The target was the bacterial cytochrome c biogenesis protein CcsA, or possibly one domain of it, and the binder was an 82-residue minibinder.

Target sequence: MFSKLNLAVAGLLFAGTTAAQTPPPAYEDKYCSGCHAVDQKMVGPALKDVATKYRNQPDAKTYLAQKIRNGGVGVWGNIPMPAADLTDSELKSLVDWITSLK

Starting binder: DDDDEDKISDEDLRLLKFYTRKMARRAFKGGDPNKNVLNIFETYYRFVRRAAKKADGDKKKELKAFAKKLKKLIKKLKKALQ

Co-folded model of the target and the binder:
């Protein structure tokens, strides 16, 4: 679990809590976590950096969905991101989660 | 330069090798082969092959060796997914 906030439940003792944003199951189950972390560059960019880049774009969710489904190259470097084999529900959950990262 | 798309920095190559190994351990020792890790390795194989064509010297040798490893991993994954 990526800690970015204090928790009100069984998590951390520190006050001032918002519900932790947990990754949807597809993040681990569909190998997104093999190339992406929330907070640091791996083969792919940190997902917080992706969220920051697109946060204020009106088409951010549509654009990210297209990139996850179809893959891409060039925006974040020369190593291509492969197309992902995902259901529509899995794709939506990933996009919603990524765009929520601070 | 005109062929920057097919180049990989030393740091990115280090990351690519490291995380390929971690994903391979998960897929095989962890019993979790699937279509997404196959797609990842196939994409990396094609890219590493192109990068090897553009590289010279020891970098070219390193990239060719890594491409061979990726090809073996892909073959093993395809067998596991039959």
């Amino acid at each position: 679990m990526f800690s970015k906030l204090n928790l009100a439940v069984a998590g951390l003792l520190f006050a001032g809590t918002t519900a932790a944003q947990t990754p949807p199951p597809a993040y681990e189950d569909k190998y997104c976590s093999g190339c992406h972390a929330v907070d640091q560059k791996m083969v792919g960019p940190a997902l917080k950096d992706v969220a920051t880049k697109y946060r204020n774009q009106p088409d951010a969710k549509t654009y990210l969905a297209q990139k996850i489904r179809n893959g891409g190259v060039g925006v974040w470097g020369n190593i291509p991101m492969p197309a992902a084999d995902l259901t529509d529900s899995e794709l939506k959950s990933l996009v919603d989660w990524i765009t929520s990262l601070k | 330069d005109d062929d920057d798309e097919d180049k990989i920095s030393d740091e990115d190559l280090r990351l690519l090798k490291f995380y390929t190994r971690k994903m391979a351990r998960r897929a095989f020792k962890g019993g979790d082969p699937n279509k997404n890790v196959l797609n990842i390795f196939e994409t990396y194989y094609r890219f590493v092959r192109r990068a090897a064509k553009k590289a010279d010297g020891d970098k070219k040798k390193e990239l060719k060796a890594f491409a061979k490893k990726l090809k073996k991993l892909i073959k093993k994954l395809k067998k596991a997914l039959q």

The target's site combined a helical stretch, including E28, K30 and C35, with loops carrying Y31, K41 to V43, and N78 to D85. Every structure and outcome here reflects a prediction model's judgment, with nothing measured at the bench. Substitutions always refer to the binder, and each variant was compared with the best design up to then, the parent sequence.

## Variant 1

We begin with Y19T+M23I+N36Y+N39L. In helix 1, Y19 lay against target M42 and V43, and M23 against target Y31, G34 and C35. In helix 2, N36 and N39 hydrogen-bonded to the target backbone at D85 and A83.

The variant was far inferior by the score. Y36 kept its bond, but L39 could not, while T19 lost target M42 and I23 lost target C35. Shorter side chains and a missing polar anchor probably both mattered.

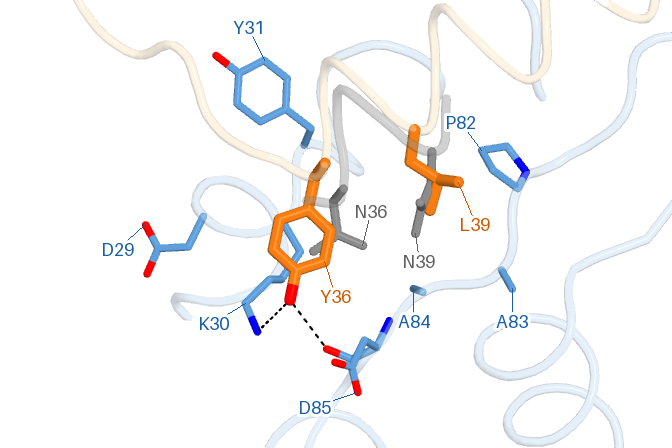
N36Y+N39L near target K30, A83 and D85, with old side chains gray, new ones orange and target residues blue. These views use one predicted model apiece and draw its polar contacts as dashes; some don't hold up in repeat predictions, and the text doesn't count them.

## Variant 2

Next came L16M+D32L+N34M+N39I. L16 touched target V43 and I79, while D32, N34 and N39 made hydrogen bonds involving the backbone at target Y31, D29 and A83.

By the score, this was greatly inferior. All three bonds vanished, and M16 kept only target I79. Nonpolar replacements apparently suited this polar rim poorly.

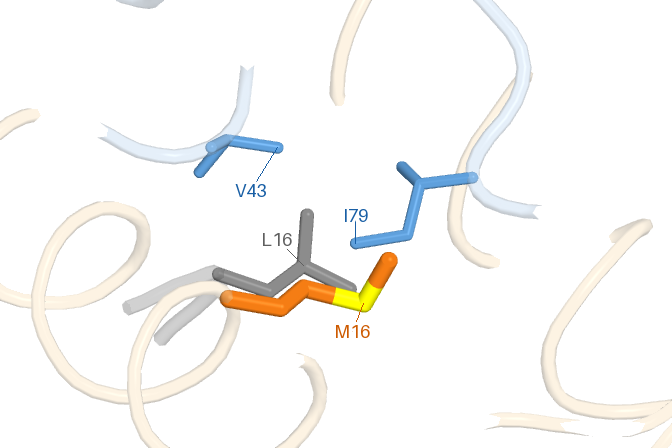
L16M beside target V43 and I79.

## Variant 3

In L15F+L16I+I40L+F47H, L15 had only grazed the target, L16 had covered target V43 and I79, I40 target C35 and P82, and F47 target N78 to P80.

The result was far inferior, and the complex could not be modelled reliably. Reshaping so much hydrophobic surface may have spoiled the fit, though no contacts were available to show it.

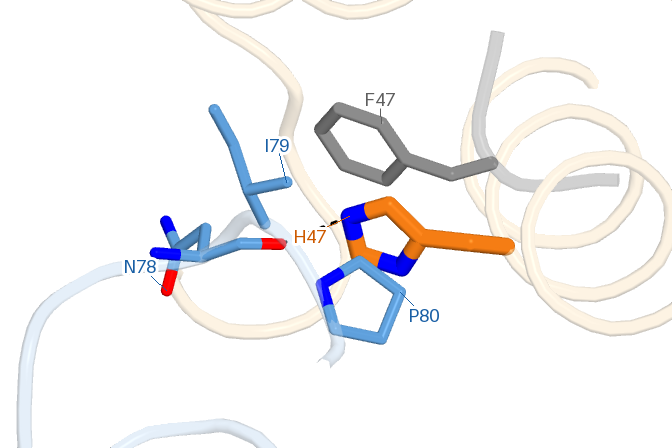
F47H beside target N78, I79 and P80.

## Variant 4

L15M+L16M+A27Y+V37I revisited the loosely engaged L15 and its neighbor L16, on target V43 and I79. A27 made a backbone hydrogen bond with target Y31, which V37 also touched.

This proved inferior by the score. M15 reached target M42, but M16 again lost target V43, and Y27 found no stable partner. Position 27 may have lacked room for a ring.

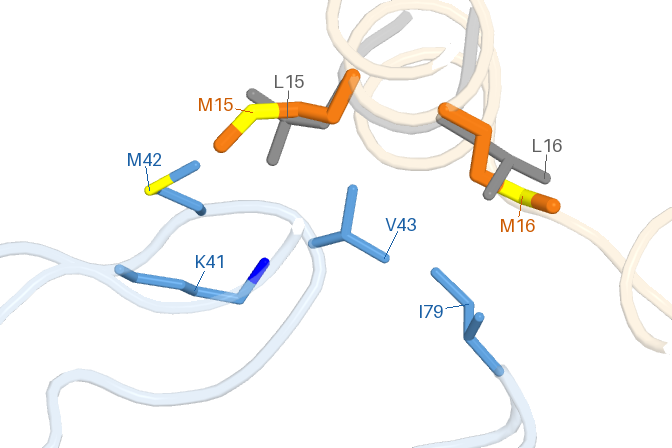
L15M+L16M near target M42, V43 and I79.

## Variant 5

D4E+E5Y+Y44F changed the N-terminal loop and helix 2. D4 had a backbone hydrogen bond with target N78, E5 brushed that residue, and Y44 rested on target V43 and I79.

The variant was superior by the score and became the parent sequence. E4 lost the bond, but Y5 spread across target V73, G74 and N78, and F44 kept tyrosine's contacts. The added surface may have helped, as may removing a hydroxyl from a nonpolar patch.

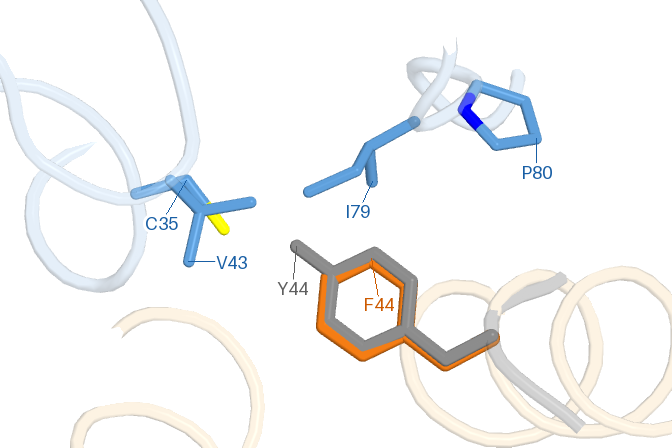
Y44F near target V43 and I79.

## Variant 6

D12N+L15M+M23I+R26V lay wholly in helix 1. D12 and R26 formed salt bridges with target K41 and E28, L15 was marginal, and M23 spanned target Y31, G34 and C35.

The score marked it as far inferior. Both bridges disappeared and I23 again missed target C35, which likely outweighed M15 reaching target M42.

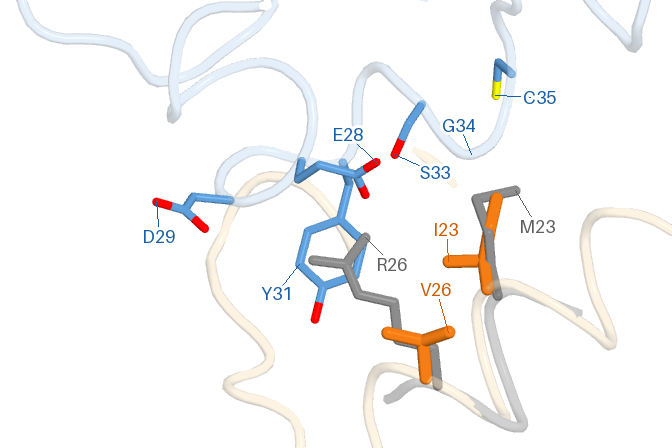
M23I+R26V near target E28, Y31 and C35.

## Variant 7

With Y19N+K35R+I40K, the outgoing residues had touched target M42 and V43, target D85, and target P82, respectively.

It was inferior to the parent sequence. N19 added a hydrogen bond to the backbone of target V43, K40 reached target Y31 and C35, and R35 drifted from target D85. The contacts offered no clear explanation, though the missing tyrosine ring was a suspect.

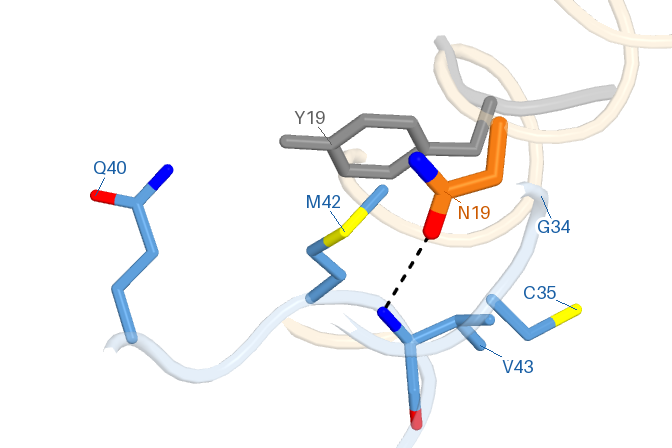
Y19N near target M42 and V43.

## Variant 8

Then came M23W+D32F+K35N. M23 sat on target Y31, G34 and C35, D32 had a backbone bond with target Y31, and K35 touched target D85.

This one was much inferior by the score. F32 kept the bond and N35 disengaged. W23 bonded to the backbone of target G34 but traded target Y31 for V43. Its bulk may have shifted the binder, since A27 and I8 also lost contacts.

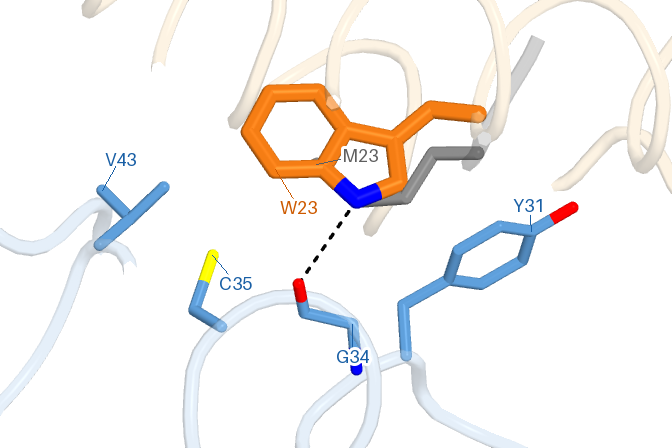
M23W among target Y31, G34, C35 and V43.

## Variant 9

E4L+Y5P+R26Y replaced the barely engaged E4, the Y5 ring on target V73, G74 and N78, and the arginine paired with target E28.

The outcome was far inferior, with no dependable binding pose. Losing the ring and the charge together was a plausible cause.

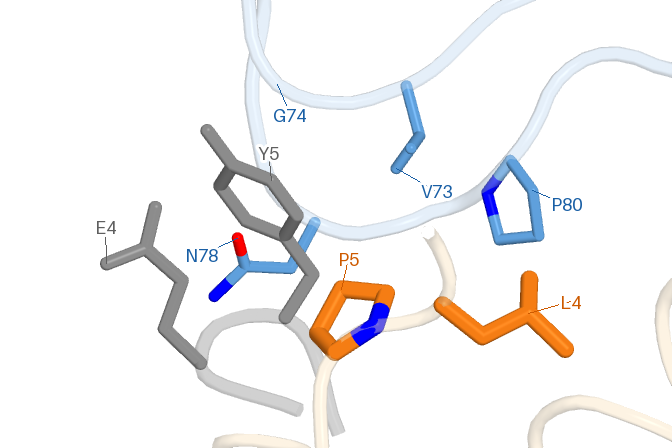
E4L+Y5P near target V73, G74 and N78.

## Variant 10

Y5S+K7Q+R26V altered the same ring and arginine, along with K7, which made a backbone bond with target N78.

By the score it was again far inferior. Q7 preserved that bond, but S5 and V26 scarcely reached the target. Valine's short, uncharged side chain was presumably a poor partner for target E28.

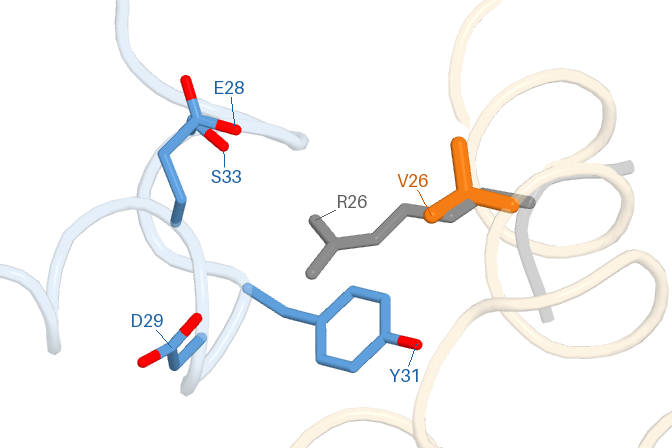
R26V near target E28 and Y31.

## Variant 11

In D1S+K7R+L15I+I40K, D1 had no steady contact, K7 had its backbone bond with target N78, L15 skimmed target K41 to V43, and I40 touched target P82.

This was superior by the score and took over as the parent sequence. S1 stayed free, R7 kept the bond, and I15 settled onto target M42 and V43. K40 lay along target Y31, C35 and P82 and bonded to the backbone of Y31. Lysine's long stem and polar tip seemed to fit, but I40K had also appeared in the inferior variant 7, so it could not take sole credit.

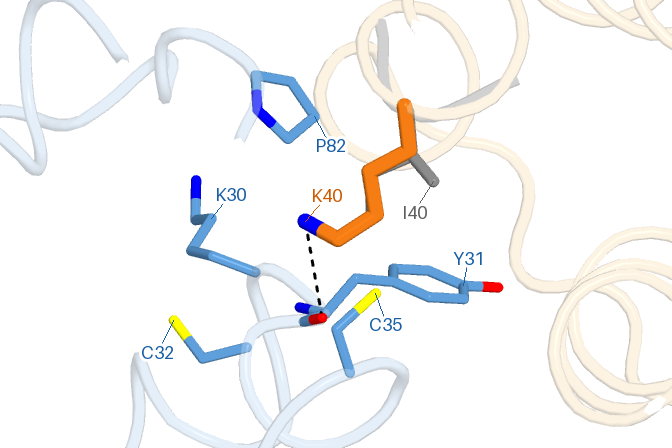
I40K among target Y31, C35 and P82.

## Variant 12

D12A+I15M+R26F+D32A changed the salt-bridge partner of target K41, the isoleucine on target M42 and V43, and two residues hydrogen-bonded at target E28 and Y31.

The variant came out far inferior, and its placement was uncertain. Removing three charged residues at once may have left too few polar anchors.

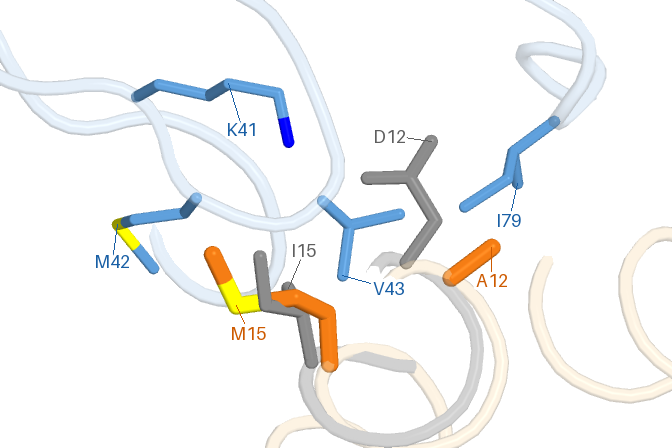
D12A+I15M near target K41, M42 and V43, with the variant laid onto the earlier design's pose.

## Variant 13

Next was Y19N+D32K+K35R. Y19 covered target M42 and V43, D32 touched and bonded to target Y31, and K35 hardly met target D85.

The score rated it greatly inferior, although R35 gained a salt bridge with target D85. N19 bonded to the backbone of target V43 but left M42, and K32 kept only the backbone bond. The lost packing seemingly outweighed the new polar contacts.

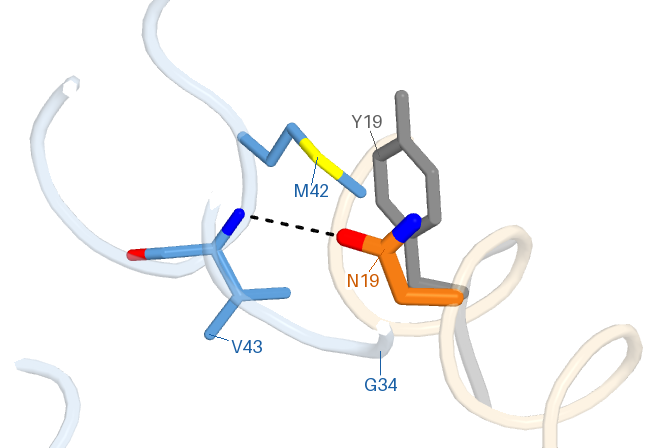
Y19N beside target M42 and V43.

## Variant 14

Y5L+I15L+K35R exchanged the ring on target V73, G74 and N78, the isoleucine on target M42 and V43, and the lysine near target D85.

It was about level by the score, and the parent sequence stayed. L5 and L15 made only glancing contact, while R35 touched target D85 and E4 regained a backbone bond with target N78. Either the changes balanced, or those lost contacts mattered little.

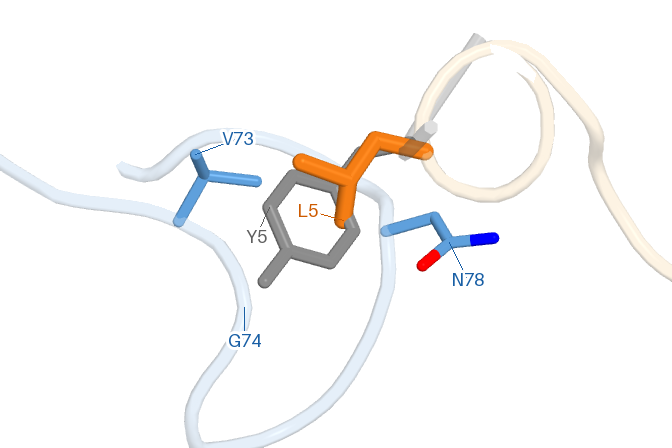
Y5L near target V73, G74 and N78.

## Variant 15

In R7L+A27E+N36I, the old residues had made backbone-mediated hydrogen bonds with target N78, Y31 and D85, respectively.

This variant was far inferior. L7 kept its bond, but E27 disengaged and I36 retained only target K30. Binder R26 also lost its bond to target E28, suggesting a wider disturbance.

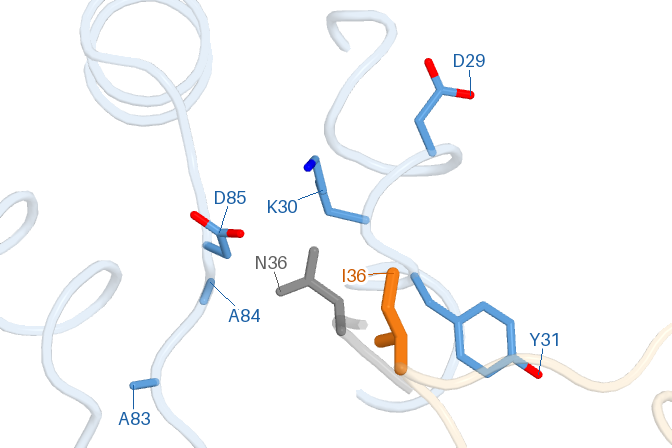
N36I near target K30 and D85.

## Variant 16

R26Q+A27S+V37D+F44Y changed three residues gathered around target Y31, with R26 also bonded to target E28. F44 had covered target C35, V43 and I79.

By the score it was far inferior, and no trustworthy pose emerged. Tyrosine 44 had been tolerated at the start, so the changes around target Y31, including a charge replacing valine, were likelier causes.

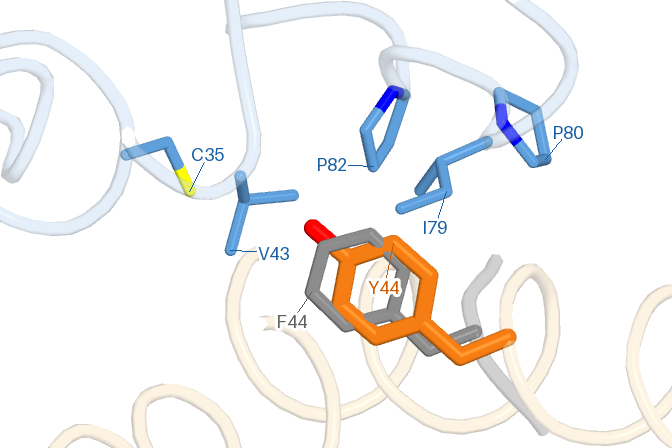
F44Y near target C35, V43 and I79.

## What the predictions favor

The best design was variant 11, carrying D1S+D4E+E5Y+K7R+L15I+I40K+Y44F. It was far superior to the start by the score, with a confidently predicted interface.

Final binder: SDDEYDRISDEDLRILKFYTRKMARRAFKGGDPNKNVLNKFETFYRFVRRAAKKADGDKKKELKAFAKKLKKLIKKLKKALQ

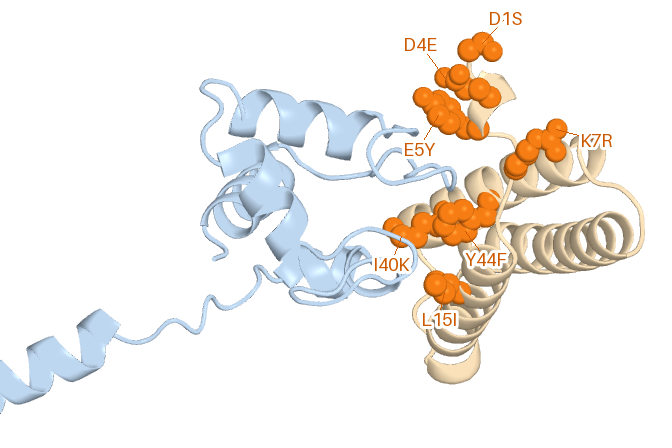
The final complex, with the target pale blue, the binder pale orange and side chains that differ from the start as orange spheres.

Because substitutions always came in groups, single-position preferences remained inferences. The predictions favored a hydrophobic center, with binder L16, Y19, F44 and F47 over target M42, V43, I79 and P80, and a slender M23 reaching target C35. Binder Y5 and I15 extended that surface, though both seemed replaceable.

At the rim, they favored binder D12 opposite target K41, R26 at target E28, and asparagines 34, 36 and 39 bonding to the target backbone. Around target Y31, they favored binder residues of several kinds: a small A27, a polar D32, a nonpolar V37 and a long K40. The changes to avoid were stripping the rim's polar groups, shrinking Y19, replacing M23 with a branched or bulky residue, and enlarging A27.